# Fitting a minibinder to a B3/B4 tRNA-binding domain

An arginine, set in a loop between a glycine and a phenylalanine, is the landmark of this binding site. Around it lie more arginines and lysines, with a few nonpolar patches among them. The target is a B3/B4 tRNA-binding domain-containing protein from Desulfovibrionaceae.

Target sequence: MSALNVTIDPSIKGAWPEARLGCFIYTADVRAREDSLWTCLENEVAPYLKTMLETTPLAQIPNLAESRKAYKAFGKDPGRFRVSSESLYRRVRQGKALYQINSVVDANNLVSLETGFSLGSYDTARIGADIVFRLGKAGEVYPGIGKDDIALENMPLLADGEGAFGSPTSDSTRAMITQETRSCLTVVFSFSARSKLEEALALTVKRFGQYANPSHAESFIIE

Starting minibinder, 82 residues: MEERKERLKERLEALLDAQSIVEDLYERVKEEGVGNPEVLKALVKILLAIEDEIEDTMDELGEIVGFRPRFRDFLTPSDFLD

Structure prediction before any mutation:
Amino acid sequence: MSALNVTIDPSIKGAWPEARLGCFIYTADVRAREDSLWTCLENEVAPYLKTMLETTPLAQIPNLAESRKAYKAFGKDPGRFRVSSESLYRRVRQGKALYQINSVVDANNLVSLETGFSLGSYDTARIGADIVFRLGKAGEVYPGIGKDDIALENMPLLADGEGAFGSPTSDSTRAMITQETRSCLTVVFSFSARSKLEEALALTVKRFGQYANPSHAESFIIE
Amino acid sequence: MEERKERLKERLEALLDAQSIVEDLYERVKEEGVGNPEVLKALVKILLAIEDEIEDTMDELGEIVGFRPRFRDFLTPSDFLD
């Protein structure tokens, strides 16, 4: 497994000193579905969250609230450029079924719902070893899923030598997880206190262990 | 179809502006200790109503564009707005 060198650009730390990444690197046997994960999500997690969200505005959910405030500090409108955890909560609040995608993406989304953090999962065969978490530049874009290019200016994002590939809001298709994927990186995008990220990363390791059959796994925090 | 899409985009922008205004007001009331619990409760109800209307508008826009959920699987207002 190739070593990854992950860093946070000073412009992010300057605008939001609590910005950190929880990183989980592993080999996975990606399955089209994992029924036990789906059962946990639909029968335990989603019903609990639906009840809680009846009285809690989405922008006040811990860890999600901090992500929205961090986006404002970067100059990125969090109402227009939702972090992915917010999008998941909105679907649950409306009582709509979540999409079952594959075992890795579904575990990613389960942890996101359980923690309020946005997570991204990436095929490391499709990204370079030197990864920087930085703000997007004026004019920078990548193609969105099923739509036109996503404007990346002032968005906190992950980039390698070929450019941006993921963010708390959305990912490029370049590094997406498929059934052919073997080597994976899952990132917890944190704008909260370190202790909150430590809890979320521990839960990430636990949930992926339960549902994604990871091996050669390693986790660490970047600050 | 194109006119309906544009009206939905305008509605979405207005709802996002309203959300931002009420969120800012909520935080000011909470932080300044003017702390009438009934005012904060009312602001929460307004926020929840705005959030519902935003999501309904997003659902209508999503139907027009034929959203396909395969990866990180959701649309955001930025997917429809400039």
């Amino acid at each position: 497994m190739s070593a990854l060198n992950v860093t946070i650009d000073p412009s992010i730390k300057g605008a939001w000193p609590e910005a950190r990444l929880g990183c989980f690197i592993y080999t996975a046997d990606v399955r089209a579905r994992e029924d036990s994960l789906w059962t946990c999500l639909e029968n335990e997690v989603a019903p609990y969250l639906k009840t809680m969200l009846e009285t809690t505005p989405l922008a006040q959910i811990p860890n999600l609230a901090e992500s929205r405030k961090a986006y404002k500090a970067f100059g990125k409108d969090p109402g227009r450029f939702r972090v992915s955890s917010e999008s998941l909560y909105r679907r649950v609040r409306q009582g709509k079924a979540l999409y079952q995608i594959n075992s890795v993406v579904d575990a990613n989304n389960l942890v996101s719902l359980e923690t309020g953090f946005s997570l991204g999962s990436y095929d490391t065969a499709r990204i370079g070893a030197d990864i920087v978490f930085r703000l997007g530049k004026a004019g920078e874009v990548y193609p969105g899923i099923g739509k036109d290019d996503i404007a990346l200016e002032n968005m906190p994002l992950l980039a390698d030598g070929e450019g941006a590939f993921g963010s708390p809001t959305s990912d490029s298709t370049r590094a997406m997880i498929t059934q052919e994927t073997r080597s994976c990186l899952t990132v917890v995008f944190s704008f909260s206190a370190r202790s909150k990220l430590e809890e979320a990363l521990a839960l990430t390791v636990k949930r992926f262990g339960q549902y994604a059959n990871p091996s050669h796994a390693e986790s660490f925090i970047i600050e | 179809m194109e006119e309906r899409k544009e009206r939905l985009k305008e509605r979405l922008e207005a709802l996002l502006d309203a959300q931002s205004i009420v969120e800012d007001l909520y935080e000011r009331v909470k932080e300044e200790g003017v702390g009438n619990p009934e005012v904060l409760k009312a602001l929460v109800k307004i926020l929840l109503a705005i959030e519902d209307e935003i999501e309904d508008t997003m659902d209508e826009l999503g139907e027009i564009v034929g959203f396909r959920p395969r990866f990180r699987d959701f649309l955001t207002p930025s997917d429809f707005l400039d």

The binder meets the target with two helices and a long C-terminal loop, which runs past that arginine, the target's R80. Every structure and binding outcome here is a computational prediction, and none comes from an assay. Each mutant is built on the best design so far, and its substitutions are kept only if it improves on that design.

## 1. V44I

Q: How does V44I change binding to the target?

A: Predicted binding stays about the same. Valine, on the binder's second helix, rests against the target's P57, and the larger isoleucine does the same job.

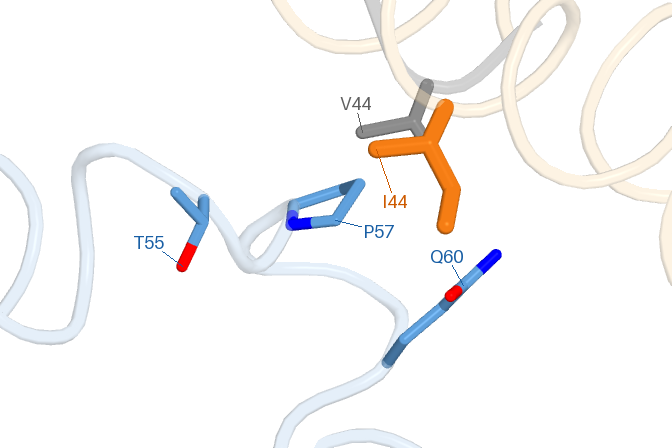
V44I beside target T55, P57 and Q60, with the old side chain gray, the new one orange and target residues blue. Only one of the repeated predictions is pictured each time, with dashes for its possible hydrogen bonds; the description keeps to bonds found in a majority of the models.

## 2. V44S

Q: Would V44S be a step backward?

A: No, it is a predicted step forward, and it is kept. Serine still touches the target's P57 and adds a hydrogen bond to its Q60. Neither valine nor isoleucine has a side chain that can make this bond, which may explain the gain, although contacts also shift elsewhere.

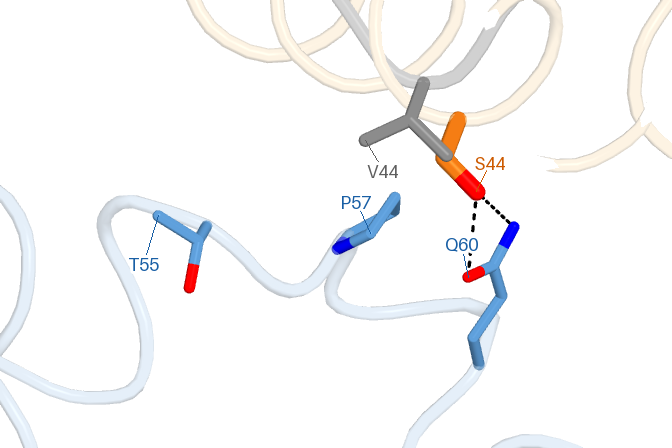
V44S with target T55, P57 and Q60.

## 3. F67L/P69F

Q: Is F67L/P69F worse at binding than the best design so far?

A: No, they are predicted to be comparable. Leucine loses phenylalanine's contact with the target's I145, while the new ring at binder position 69 lies against the target's Y99, as proline does.

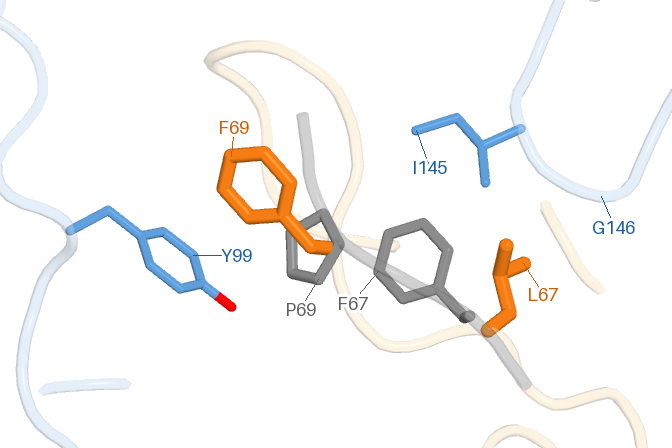
F67L/P69F with target Y99, I145 and G146.

## 4. D52W/S78A

Q: Does D52W/S78A make the binder less effective?

A: No, it is modelled as more effective, and both substitutions carry forward. Tryptophan trades a salt bridge to the target's R93 for packing against R93 and Q94. Alanine gives up serine's side-chain hydrogen bond to the target's R80 and a backbone bond to K147, but keeps the backbone pairing with R80. A broad ring may suit those long target side chains, though neither substitution is tested alone.

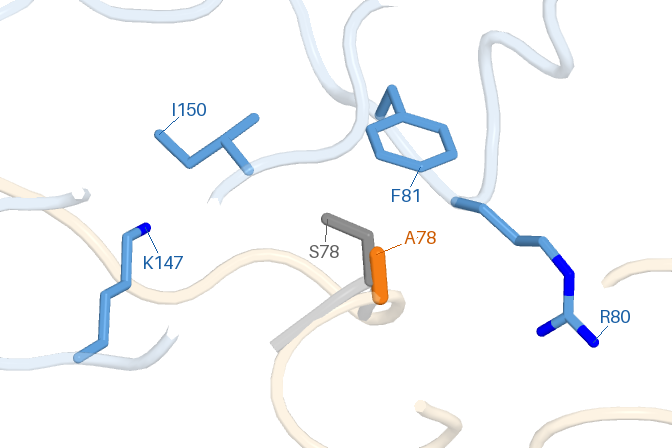
S78A with target R80, F81, K147 and I150.

## 5. F74Q

Q: What is the expected outcome of F74Q?

A: Binding is likely comparable. Phenylalanine nestles against the target's S87, L88 and R91, of which glutamine keeps only S87. New hydrogen bonds from the binder's R72 may offset the loss.

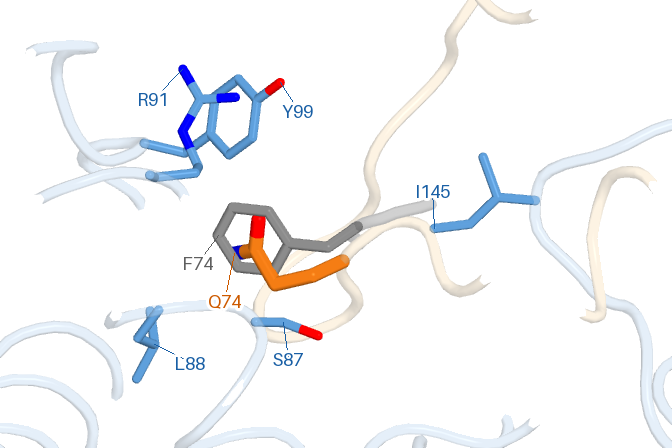
F74Q with target S87, L88 and R91.

## 6. L47G

Q: What does L47G do to binding?

A: It leaves predicted binding much as it is. Leucine leans on the target's P57, whereas glycine hardly reaches it, suggesting that this contact is dispensable.

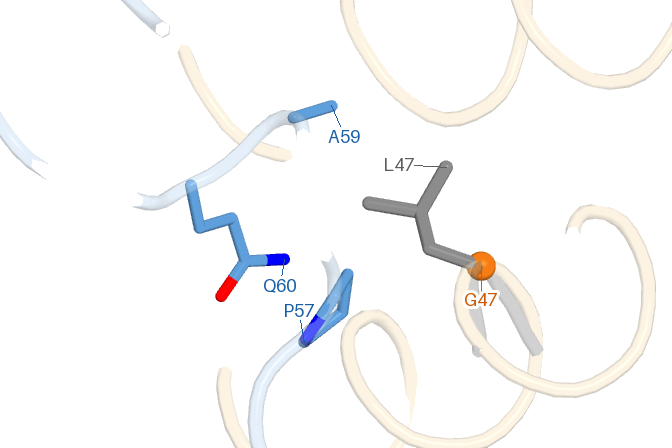
L47G with target P57, A59 and Q60.

## 7. E23D/F67D/F71W/T76Y

Q: Would E23D/F67D/F71W/T76Y set the binder back?

A: No, the prediction is closer to standing still. The binder's D23 keeps a salt bridge to the target's K72 but loses R68. Its D67 finds no stable partner, and its W71 loosens the contact with target Y99. Tyrosine swaps threonine's hydrogen bonds to the target backbone for packing against F81 and T169, while still touching R82.

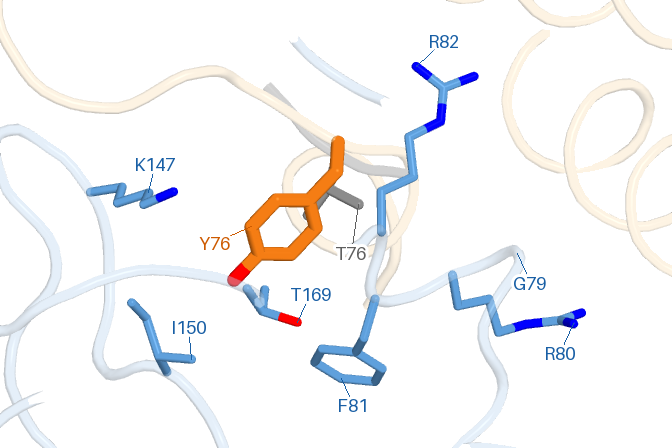
T76Y with target R80, F81, R82 and T169.

## 8. E23Q

Q: Does E23Q bind worse than the best design so far?

A: No, computed binding is similar. Neutral glutamine stays against the target's A59 but loses the salt bridges to R68 and K72, so this negative charge appears optional.

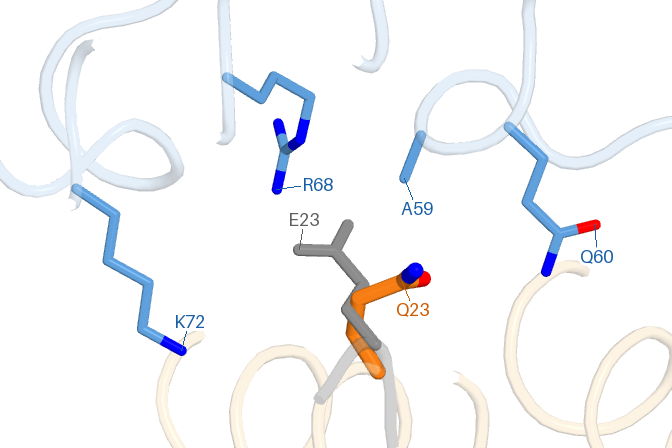
E23Q with target A59, R68 and K72.

## 9. E13D/T76E

Q: Is the binder less effective with E13D/T76E?

A: No, it is predicted to be about equally effective. Aspartate preserves the salt bridge to the target's R80. Glutamate replaces threonine's bonds to the target backbone with a salt bridge to R82 and a hydrogen bond to S87, perhaps an even trade.

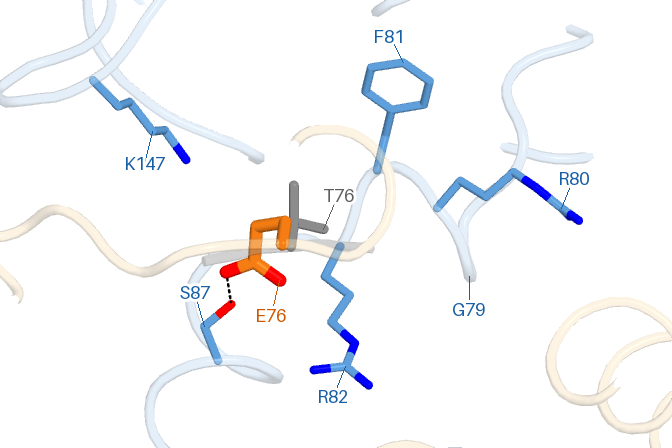
T76E with target R80, R82 and S87.

## 10. E23D

Q: How is E23D alone expected to fare?

A: It is likely on a par with the best design so far. The shorter acid loses the salt bridges to the target's R68 and K72 and only grazes A59 and K72. As with E23Q, little seems to depend on those bridges.

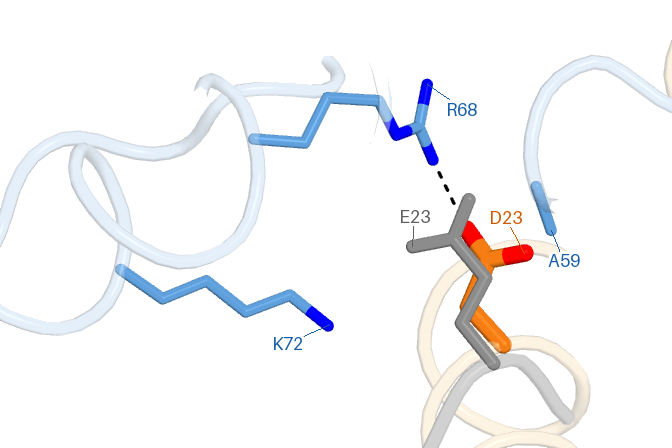
E23D with target A59, R68 and K72.

## 11. E51D

Q: How does E51D affect binding?

A: Modelled binding holds steady. Glutamate hydrogen-bonds to the backbone of the target's L58 and A59 and pairs with R93. Aspartate loses the A59 bond but keeps the L58 bond and pairs with both R90 and R93, so either acid seems to fit.

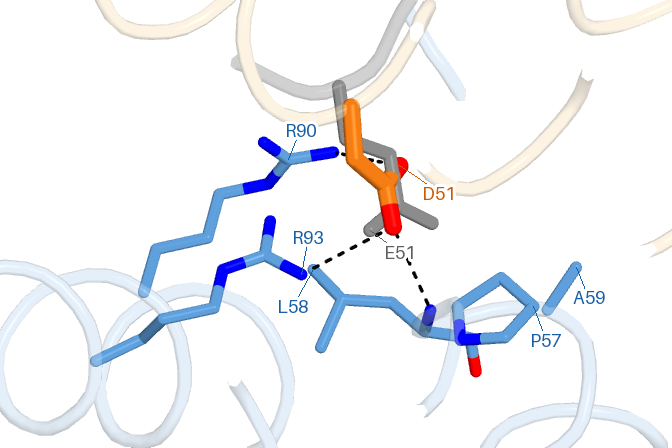
E51D with target L58, A59, R90 and R93.

## 12. F67M/F74L

Q: Would F67M/F74L lose ground?

A: No, predicted binding stays level. Binder position 67 goes from glancing contact to nothing lasting. Leucine at 74 loses the target's R91 but still covers S87 and L88, apparently doing much of the ring's job.

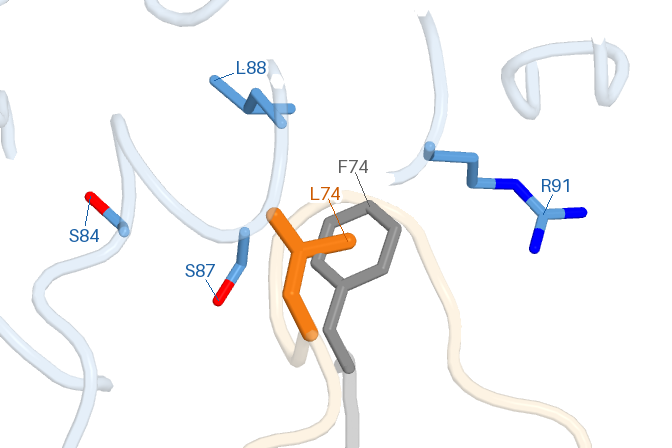
F74L with target S87, L88 and R91.

## 13. S44Y/E51F/D59P/D73E

Q: Is S44Y/E51F/D59P/D73E worse than the best design so far?

A: Yes, predicted binding is far worse. Tyrosine loses serine's bond to the target's Q60, and phenylalanine cannot make glutamate's bonds to the target backbone or its salt bridge to R93. The other substitutions lose salt bridges to the target's K96 and K147, and proline may strain the binder's helix. The whole binder shifts on the target, and no single change can be assigned the blame.

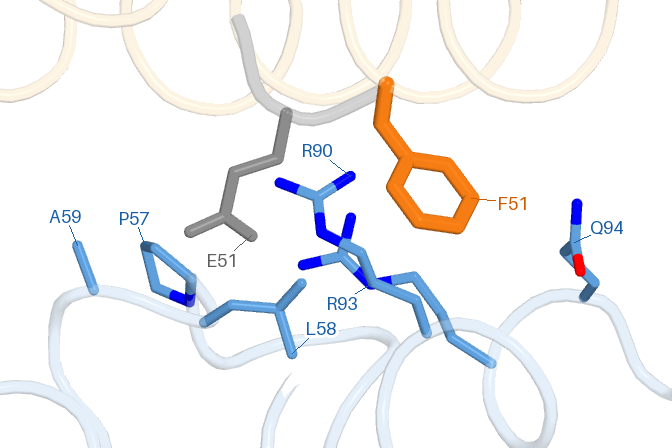
E51F with target L58, R90, R93 and Q94.

## 14. R72H/D73E

Q: Does R72H/D73E leave the binder less effective?

A: No, it is computed to do about as well. Histidine loses arginine's contacts with the target's I101, M176 and I177, and glutamate keeps the target's I145 but drops the salt bridge to K147. The contacts do not explain why this costs so little.

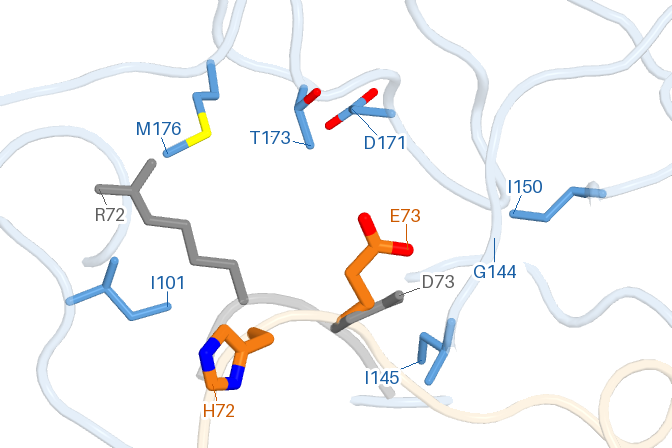
R72H/D73E with target I101, I145 and M176.

## 15. E13D/R70Y/D73E/L81M

Q: What should we expect from E13D/R70Y/D73E/L81M?

A: Expected binding is about unchanged. The binder's D13 holds the target's R80, joined by the binder's D17, while its E73 again loses target K147. Binder positions 70 and 81 contribute little contact before or after.

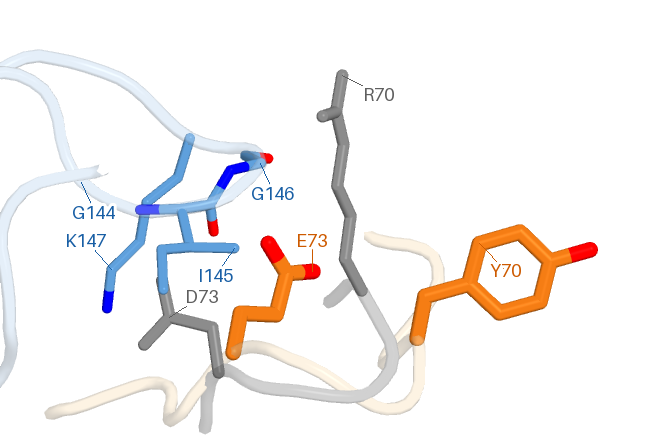
R70Y/D73E with target I145, G146 and K147.

## 16. E13K/E51H

Q: How does E13K/E51H change binding?

A: It erodes predicted binding. Lysine loses the salt bridge to the target's R80, whose charge it now shares. Histidine hydrogen-bonds to the target's R93 but lacks glutamate's salt bridge and its bonds to the L58 and A59 backbone. The binder's S44 also lets go of target Q60. Removing acids that face arginines is a plausible cause, but either substitution could be responsible.

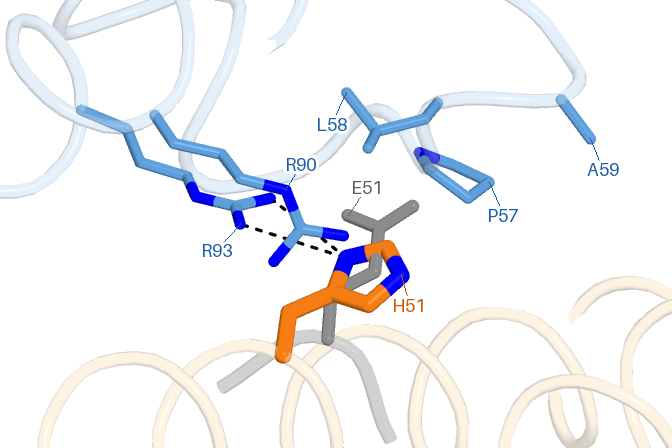
E51H with target L58, A59, R90 and R93.

## 17. E55S

Q: Would E55S be a step backward?

A: No, it is a predicted step sideways. Serine gives up salt bridges to the target's R90 and R93 and only brushes R90 and Q94. The binder's E51 also pairs with R93, which may soften the loss.

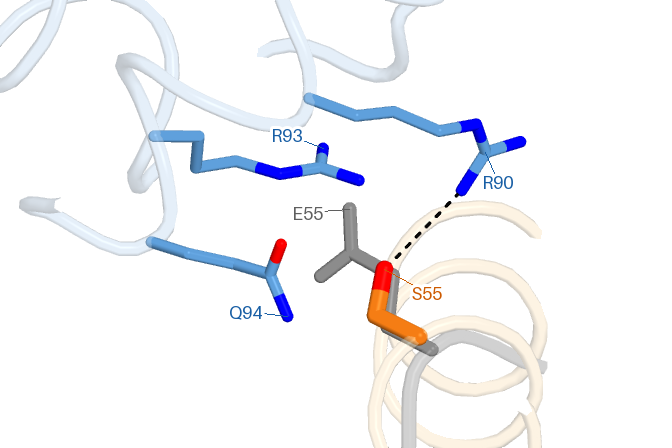
E55S with target R90, R93 and Q94.

## 18. L16I/L47G/E55D/T76N

Q: Is L16I/L47G/E55D/T76N worse at binding than the best design so far?

A: No, it is predicted to be better, and all four substitutions are kept. Isoleucine maintains contact with the target's G79, while glycine loses its P57. Aspartate retains the salt bridges to the target's R90 and R93 and adds contact with Q94. Asparagine keeps threonine's bond to the target backbone at R82 but not at R80. L47G alone makes little predicted difference, and the contacts offer no clear source for the gain.

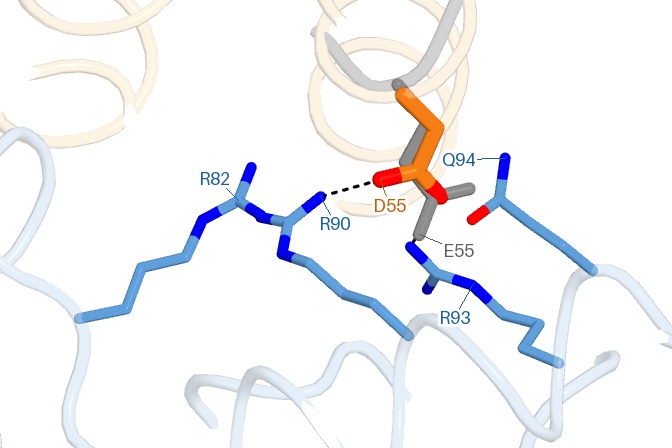
E55D with target R82, R90, R93 and Q94.

## What this target wants

The best design overall carries L16I/V44S/L47G/D52W/E55D/T76N/S78A and is predicted to bind far better than the start, with a confidently modelled interface.

Final sequence: MEERKERLKERLEALIDAQSIVEDLYERVKEEGVGNPEVLKALSKIGLAIEWEIDDTMDELGEIVGFRPRFRDFLNPADFLD

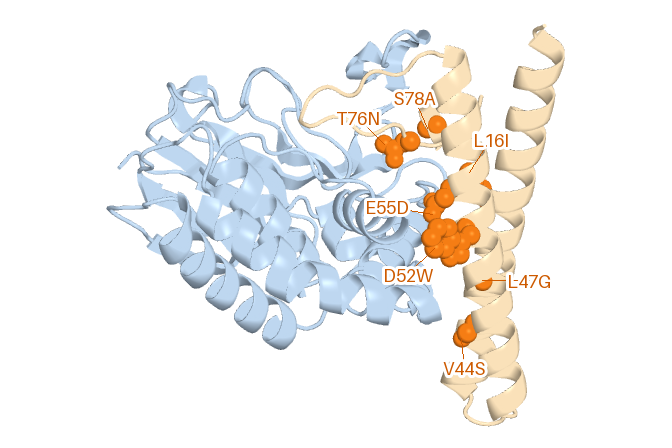
The whole final complex, with the target pale blue, the binder pale orange and side chains that differ from the start as orange spheres.

The predictions favor a binder that meets this positively charged surface with well-placed acids. Glutamate or aspartate serves at binder position 13, facing the target's R80, and at 51, between the target's L58 backbone and R93. Both mutants that fare worse remove the acid at 51, though always alongside other changes. The salt bridges from binder positions 23 and 55 appear individually expendable.

At binder position 44, the predictions favor a small hydrogen-bonding side chain near the target's P57 and Q60, and serine there is the only gain traced to a single substitution. Tryptophan at 52, against the target's R93 and Q94, is favored together with alanine at 78, whose backbone pairs with the target's R80. The binder's I16, G47, D55 and N76 are likewise supported only as a group.

The binder's loop from 67 to 74 tolerates varied side chains, with no predicted gain from those tried. The combinations to avoid, on these predictions, put a ring in place of the acid at 51 along with either a positive charge at 13 or a bulky residue at 44 and a helix proline at 59.